A proline sat in a loop between two strands of the target, and in the starting model three of the binder's aromatic side chains gathered around it. The target was a HicB family antitoxin from a type II toxin-antitoxin system in Pseudomonadota, and the binder was a helical miniprotein of 88 residues. Every structure and every verdict on binding here was computed rather than measured.

The target sequence: MNTFEYAVALTPDEEGGFVVTCRDLPQLVTQGEDVADALREAADAMDEVFAAYMKGRLSFPIPSRVRAGEYPVSPPAETVAKAALYVAMREADISNVQLAARLGVDEKEVRRLLDPHYASKLPRIAQAVAALGKRLVISLDAATLESAKPPVSKARRVVRV

The starting binder: MSIEEELRELGRRFGRAFAEENPDMPAEEAIAFVREAYERALEQMERRARTERERRQVELARLYQRYFLEGFIEAARRLDEERRRRRR

Predicted complex (target, then binder):
Amino acid sequence: MNTFEYAVALTPDEEGGFVVTCRDLPQLVTQGEDVADALREAADAMDEVFAAYMKGRLSFPIPSRVRAGEYPVSPPAETVAKAALYVAMREADISNVQLAARLGVDEKEVRRLLDPHYASKLPRIAQAVAALGKRLVISLDAATLESAKPPVSKARRVVRV
Amino acid sequence: MSIEEELRELGRRFGRAFAEENPDMPAEEAIAFVREAYERALEQMERRARTERERRQVELARLYQRYFLEGFIEAARRLDEERRRRRR
Repeated sequence: MNTFEYAVALTPDEEGGFVVTCRDLPQLVTQGEDVADALREAADAMDEVFAAYMKGRLSFPIPSRVRAGEYPVSPPAETVAKAALYVAMREADISNVQLAARLGVDEKEVRRLLDPHYASKLPRIAQAVAALGKRLVISLDAATLESAKPPVSKARRVVRV
Repeated sequence: MSIEEELRELGRRFGRAFAEENPDMPAEEAIAFVREAYERALEQMERRARTERERRQVELARLYQRYFLEGFIEAARRLDEERRRRRR
């Protein structure tokens, strides 16, 4: 079962801060001022990477083992739940239209359930997963750094053209 | 070792690992996927960069991307060659 938790590497810059990379998600590249900031930026960047995987109908890679000097990171829990729904749909070979028919909703509602940029309630995501013969299992783990700071805003997803 | 050399080596290592974890993916499909994904990520970073430091980090990310592809391609070619030899 994919945990959607991926190992990130932080490479210190002699001018300060870190460049963040992820060997399992090659498009994940971001930066932070310190370790805590870099991990928050990694989680936010991962949100965008997950959106790209789901929109592009790509398979999520199996997470690599976290090695010395690396940090486990996942996107926000809602995004993880949406990724789980996406994986369940791919395993069942079910299209958005077919899932919408099972749920008695239009296809637009299914597209929203699969888009991290739209807020969705967990019971709705869980209901969709259940319609595919799966169930969401939620677990608790220790925080990576036990940071007291709240998560960084998702302002990075607001496109300015 | 400079950050550029560290990212160069990290990129090559990660690119090689990616090829080894995905041996059945056609190389051209994997290359296209990686390039497209990195282009989008770099465009996002470029739009947000405001300081000289931030712009430098975009260039470091671009460097990492280049060496990731290099490591991936090198490993993919090696794996293909090994498969051909075992089937002779």

That proline was the target's Pro26, and each binder helix gave it one partner: Phe18 from the first, Tyr38 from the second and Phe68 from the third. The third helix also lay across the target's strands, covering Val19, Thr21, Val29 and Gln31, while its Arg56 reached an acidic stretch of the target, Asp13, Glu14 and Glu15. A script chose the mutations, all in the binder, and each variant was built from and compared with the incumbent, the best design so far.

Under glutamine 57 to glutamate, the predicted interface became weaker. Gln57, in the binder's third helix, had rested against the target's Val19 and Gln31, and the variant could not be placed with confidence. Glutamate has nearly the shape of glutamine but carries a charge, which may have gone without a suitable partner in this version of the binder.

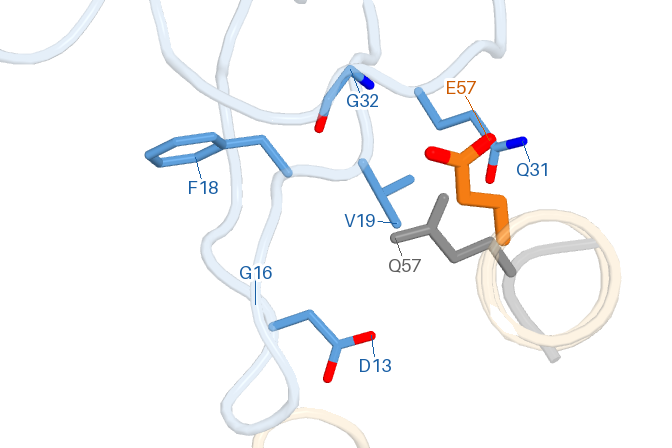
Glutamine 57 to glutamate, laid onto the earlier pose near the target's Val19 and Gln31, with the old side chain gray, the new one orange and target residues blue. These views use one predicted model apiece and draw its polar contacts as dashes; the text follows the consensus of the predictions, so the two can differ.

With glutamine 44 to aspartate, the binder was predicted to grip the target worse. Gln44, in its second helix, had made no lasting contact, so lost contacts did not explain why the variant lacked a reliable pose. Aspartate is a poorer helix former, which may have mattered.

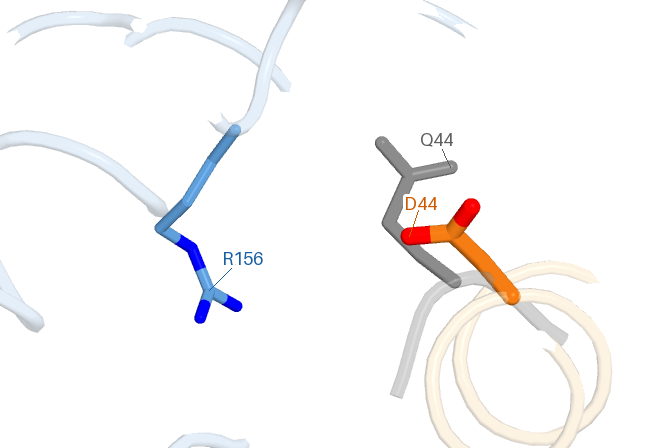
Glutamine 44 to aspartate, laid onto the earlier pose, with the target's Arg156.

After methionine 45 to lysine, the binder showed a loss in predicted affinity. Met45 had reached from the second helix to the target's Val29 and Thr30, and with lysine no convincing arrangement emerged. Holding a charge against that partly nonpolar strand surface was probably costly.

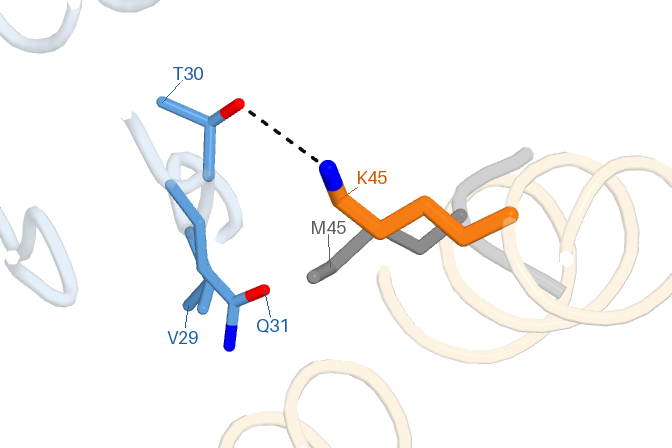
Methionine 45 to lysine beside the target's Val29, Thr30 and Gln31.

Phenylalanine 14 to tyrosine left the modelled interface about as strong as before. This first-helix ring stayed against the target's Arg23 and exchanged its contact with Ala9 for one with Cys22. The site seemed to tolerate a hydroxyl without rewarding it, and the starting design remained the incumbent.

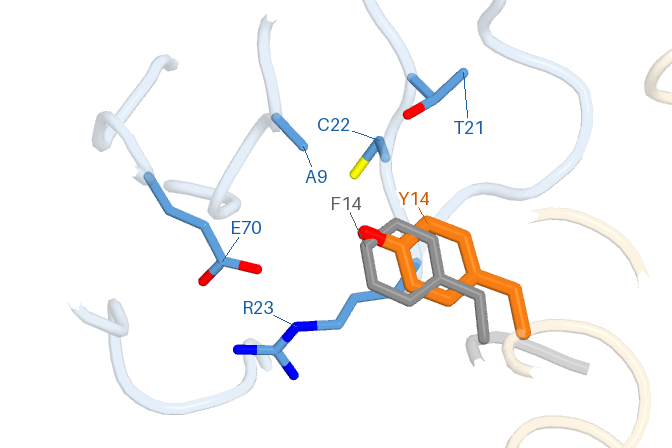
Phenylalanine 14 to tyrosine among the target's Ala9, Cys22 and Arg23.

With phenylalanine 33 to tyrosine and arginine 56 to glutamate, the predicted grip was far worse. The binder's Phe33 had leaned on the target's Leu58, and its Arg56 had formed salt bridges with all three residues of the acidic stretch. The variant had no dependable pose. Repulsion from the reversed charge was the likelier cause, although neither mutation was tested alone.

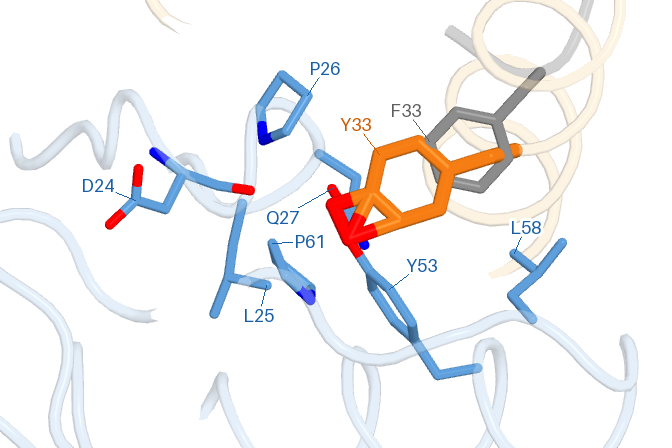
Phenylalanine 33 to tyrosine near the target's Pro26, Gln27 and Leu58.

After tyrosine 38 to aspartate, computed affinity was roughly level with the incumbent's. The binder's Tyr38 had both touched the target's Pro26 and hydrogen bonded to its backbone, whereas the short aspartate held no steady contact. Those interactions were apparently dispensable here, but the mutation was not kept.

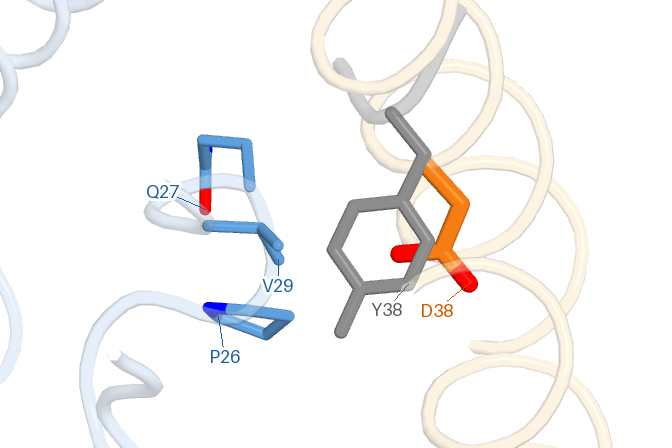
Tyrosine 38 to aspartate near the target's Pro26, Gln27 and Val29.

Under arginine 53 to lysine and glutamine 57 to glutamate, the predicted interface became neither stronger nor weaker. The binder did, however, sit differently. Its Arg53 had hydrogen bonded to the backbone of the target's Gly16, while Lys53 formed a salt bridge with the target's Glu41. Binder position 57 left the target's Val19 and Gln31 to hydrogen bond with Thr30, but also came near the like charge of that same Glu41. Gains and costs may have cancelled, and the incumbent stayed.

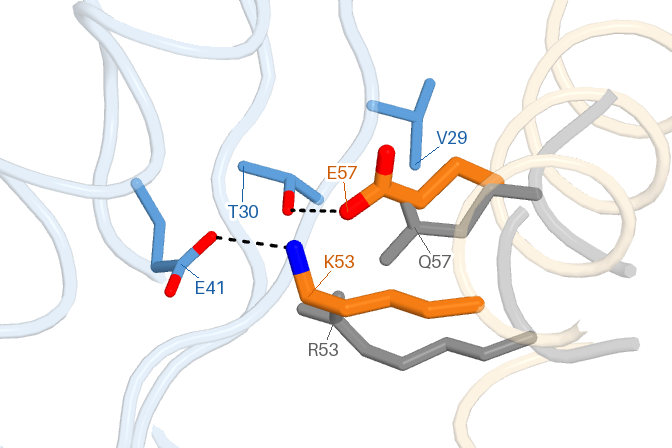
Arginine 53 to lysine and glutamine 57 to glutamate, with the old binder laid onto the new pose near the target's Val29, Thr30 and Glu41.

With phenylalanine 33 to glutamine and tyrosine 64 to serine, the binder was expected to hold the target far less well. Its Phe33 had covered the target's Leu58, and its Tyr64 the target's Thr21 and Val29. No trustworthy pose remained. Replacing both rings with smaller polar groups presumably removed too much packing surface, though the blame could not be divided.

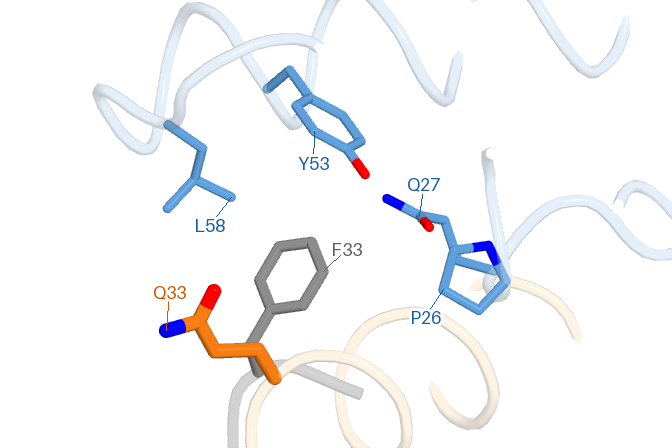
Phenylalanine 33 to glutamine, laid onto the earlier pose near the target's Tyr53 and Leu58.

Leucine 7 to arginine, together with glutamate 54 to glutamine, brought a large loss in predicted affinity. Leu7, in the binder's first helix, had sat against the target's Thr11, while Glu54, in the third, had only grazed the target's Gln31. The variant's placement was uncertain. A long, charged arginine may have fitted poorly where leucine had packed, but it was not tried separately.

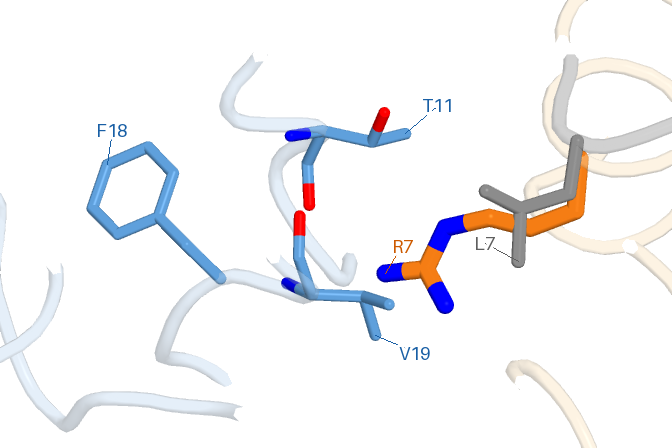
Leucine 7 to arginine, laid onto the earlier pose near the target's Thr11 and Val19.

Under arginine 13 to tryptophan and leucine 60 to phenylalanine, the computed interface became much weaker. The binder's Arg13 had no stable partner, and its Leu60 had met the target's Val19. The variant gave no credible pose. Phenylalanine could have crowded the strand, or tryptophan could have disturbed the first helix.

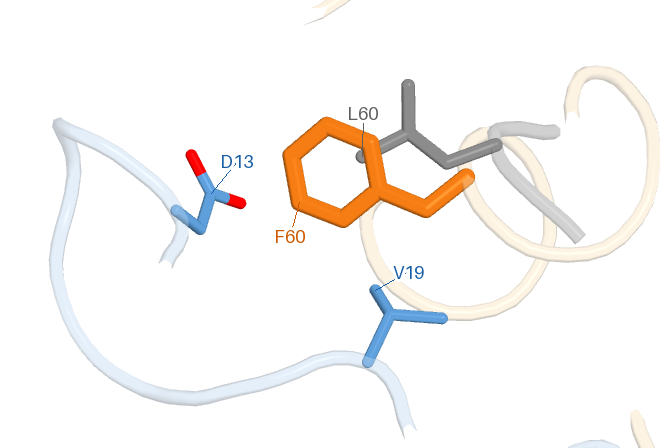
Leucine 60 to phenylalanine, laid onto the earlier pose beside the target's Asp13 and Val19.

With glutamate 54 to serine, the modelled grip was about the same. Serine gave up the glancing contact with the target's Gln31. Elsewhere the binder's Leu7 reached the target's Val19, its Tyr64 hydrogen bonded to the target's backbone at Pro26, and its Phe14 left the target's Ala9. The reshuffle offered no clear advantage and was not carried forward.

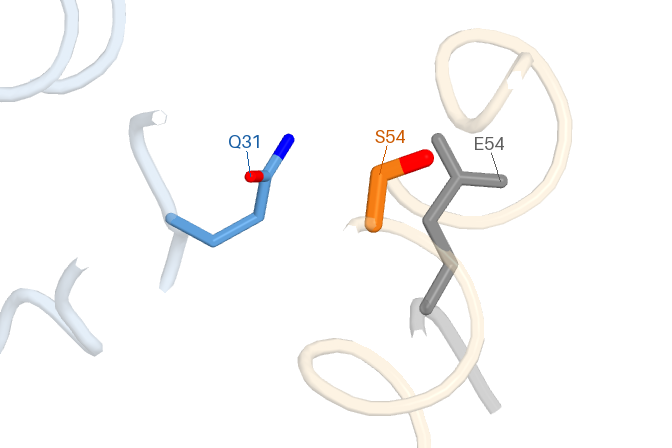
Glutamate 54 to serine near the target's Gln31.

After phenylalanine 18 to isoleucine, predicted affinity fell below the incumbent's. The binder's ring had lain against the target's Pro26, and the variant could not be positioned reliably. Isoleucine is also hydrophobic, but it is shorter and branches close to the backbone, so it may have had the wrong shape to reach the loop.

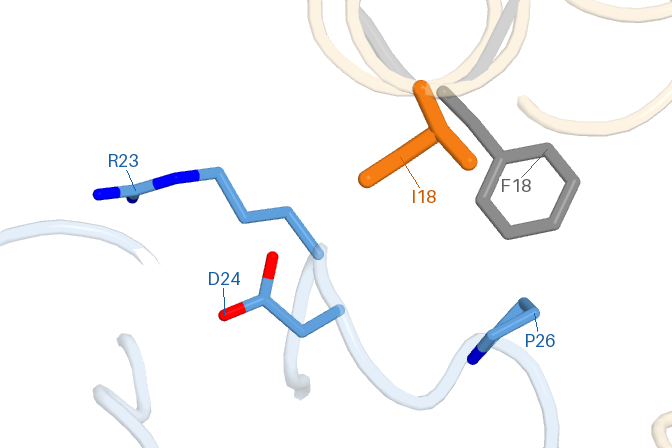
Phenylalanine 18 to isoleucine, laid onto the earlier pose near the target's Arg23, Asp24 and Pro26.

Under phenylalanine 14 to histidine, the predicted interface became stronger. His14 kept the contact with the target's Arg23 and dropped the one with its Ala9, while the binder's Phe18, a helical turn away, gained contact with the target's Asp24. Since tyrosine had made little difference here, the smaller ring may have been what helped, letting the helix settle against the loop. This variant became the incumbent.

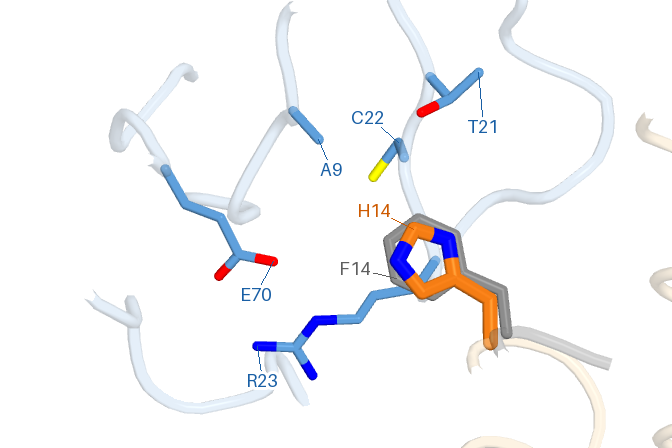
Phenylalanine 14 to histidine among the target's Ala9, Cys22 and Arg23.

With isoleucine 3 to asparagine, the binder was predicted to grip less well. At the start of its first helix, Ile3 had nestled among the target's Thr11, Asp13, Glu14 and Val19, but asparagine only skimmed that area. The pose shifted and made some new contacts, including a salt bridge from the binder's Glu21 to the target's Arg67. However, the binder's Phe18, Phe33 and Arg56 parted from the target's Asp24, Leu58 and Asp13, respectively. The isoleucine seemed to have been a hydrophobic anchor, and it stayed.

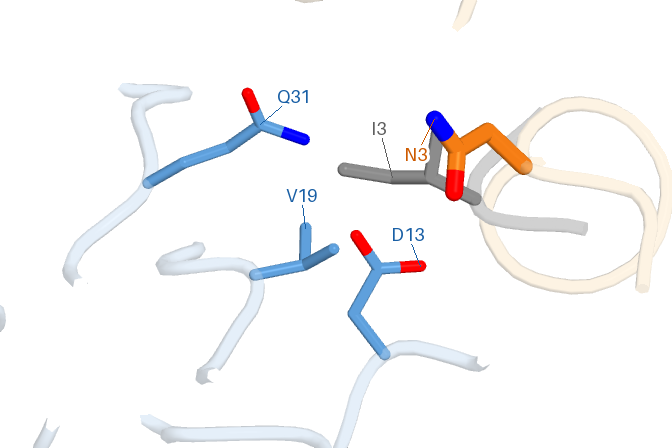
Isoleucine 3 to asparagine, with the old binder laid onto the new pose near the target's Asp13, Val19 and Gln31.

After glutamine 57 to glutamate, now made alongside His14, the binder showed a gain in predicted affinity. Gln57 had simply touched the target's Gln31. Glu57 lay against both Thr30 and Gln31, hydrogen bonding to the first and to the backbone of the second, which plausibly satisfied its carboxylate. The same mutation had hurt the starting design, so its value appeared to depend on how the rest of the binder sat. This time it joined the incumbent.

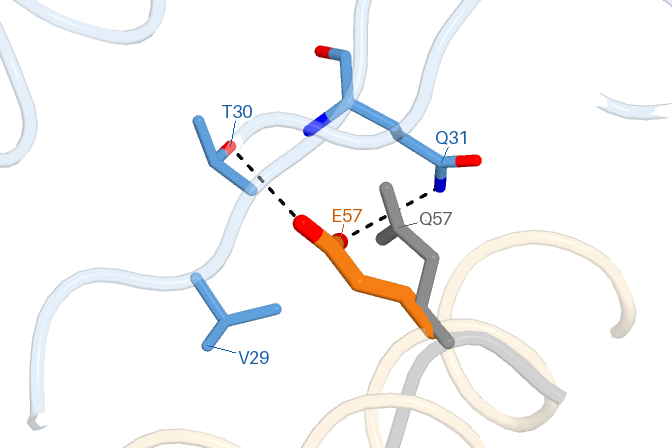
Glutamine 57 to glutamate beside the target's Val29, Thr30 and Gln31.

Alanine 41 to glycine and glutamate 57 to proline made the modelled interface far weaker. Glycine lost the second helix's faint contact between Ala41 and the target's Gln27. Proline still touched the target's Gln31 but made none of glutamate's hydrogen bonds, and the binder's Arg53 lost its hold on Gln31. Both new residues tend to destabilize helices, so either could have contributed.

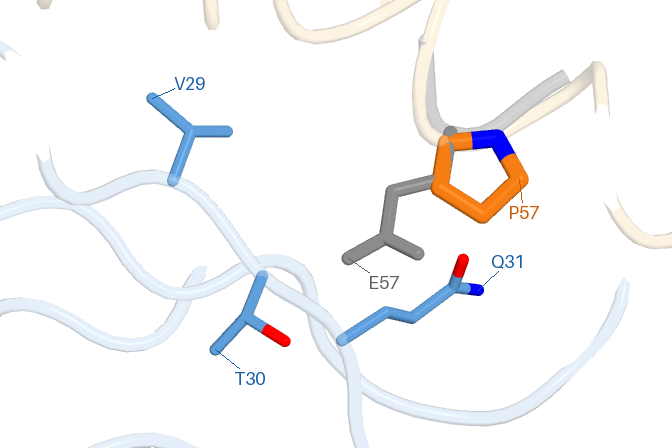
Glutamate 57 to proline beside the target's Val29, Thr30 and Gln31.

With alanine 17 to glutamate and methionine 45 to glutamine, the predicted grip improved. Ala17, in the first helix, had made no steady contact, whereas Glu17 formed a salt bridge with the target's Arg67. Binder position 45 only brushed the target's Val29 before and after. The new bridge may have outweighed two apparent costs: the binder's Arg13 now lay near the like charge of Arg67, and its Glu57 lost the bond to the target's backbone. Neither mutation was isolated, and both were carried forward.

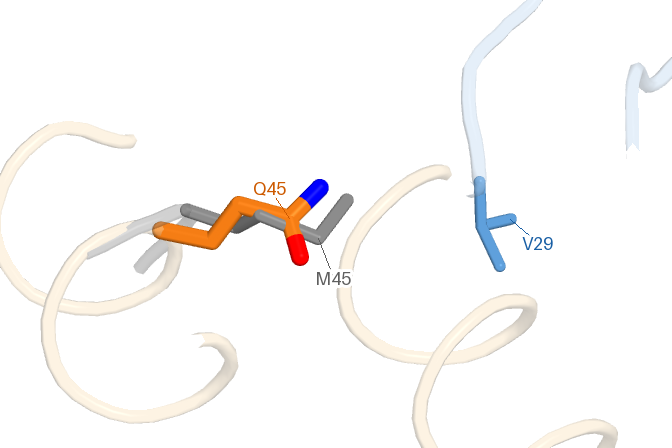
Methionine 45 to glutamine near the target's Val29.

After phenylalanine 18 to methionine and tyrosine 38 to leucine, computed affinity rose above the incumbent's. The binder's Phe18 had by then been only lightly touching the target's Arg23 and Asp24, whereas Met18 settled onto Asp24 and Pro26. The binder's Leu38 kept tyrosine's contact with the target's Pro26 and added Gln27. These more flexible side chains may have followed the loop better than flat rings did, and they were kept as a pair.

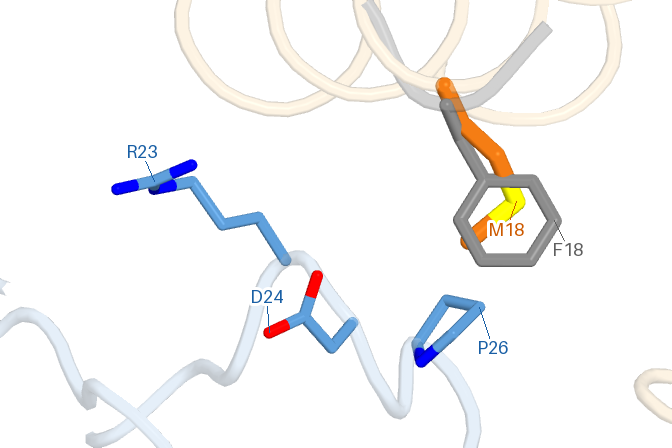
Phenylalanine 18 to methionine near the target's Arg23, Asp24 and Pro26.

That variant was the best overall, with a confidently modelled interface and predicted binding far better than at the start. It carried six new residues: His14, Glu17, Met18, Leu38, Gln45 and Glu57.

The final binder: MSIEEELRELGRRHGREMAEENPDMPAEEAIAFVREALERALEQQERRARTERERREVELARLYQRYFLEGFIEAARRLDEERRRRRR

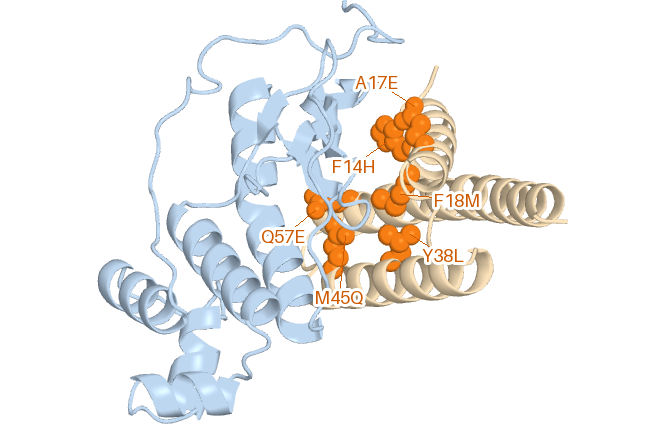
The whole final complex, with the target pale blue, the binder pale orange and the side chains that differ from the start as orange spheres.

Against this target, the predictions favored a hydrophobic collar around its Pro26, supplied by the binder's Met18, Leu38, Tyr64 and Phe68. Shape seemed to count at binder position 18, where isoleucine fared poorly, while position 38 was more forgiving. They also favored nonpolar cover for the target's strands, from the binder's Ile3, Leu7, Ala61 and Tyr64, and for the target's Leu58, from the binder's Phe33.

Around that packing, the favored design matched polar groups to partners. Its His14 lay against the target's Arg23, its Glu17 paired with the target's Arg67, and its Arg56 bridged to the target's Asp13 and Glu15. Its Gln44 and Arg48 engaged the target's Glu48, and its Gln45 and Gln65 hydrogen bonded to the target's backbone. Glutamate at binder position 57 suited the target's Thr30 and Gln31, though it helped only once His14 was present.

The predictions argued against asparagine at binder position 3, aspartate at 44 and lysine at 45. On the less certain evidence of paired mutations, they also discouraged a negative charge facing the target's acidic stretch, polar or charged replacements at binder positions 7, 33 and 64, extra bulk at 13 or 60, and glycine or proline within the contacting helices.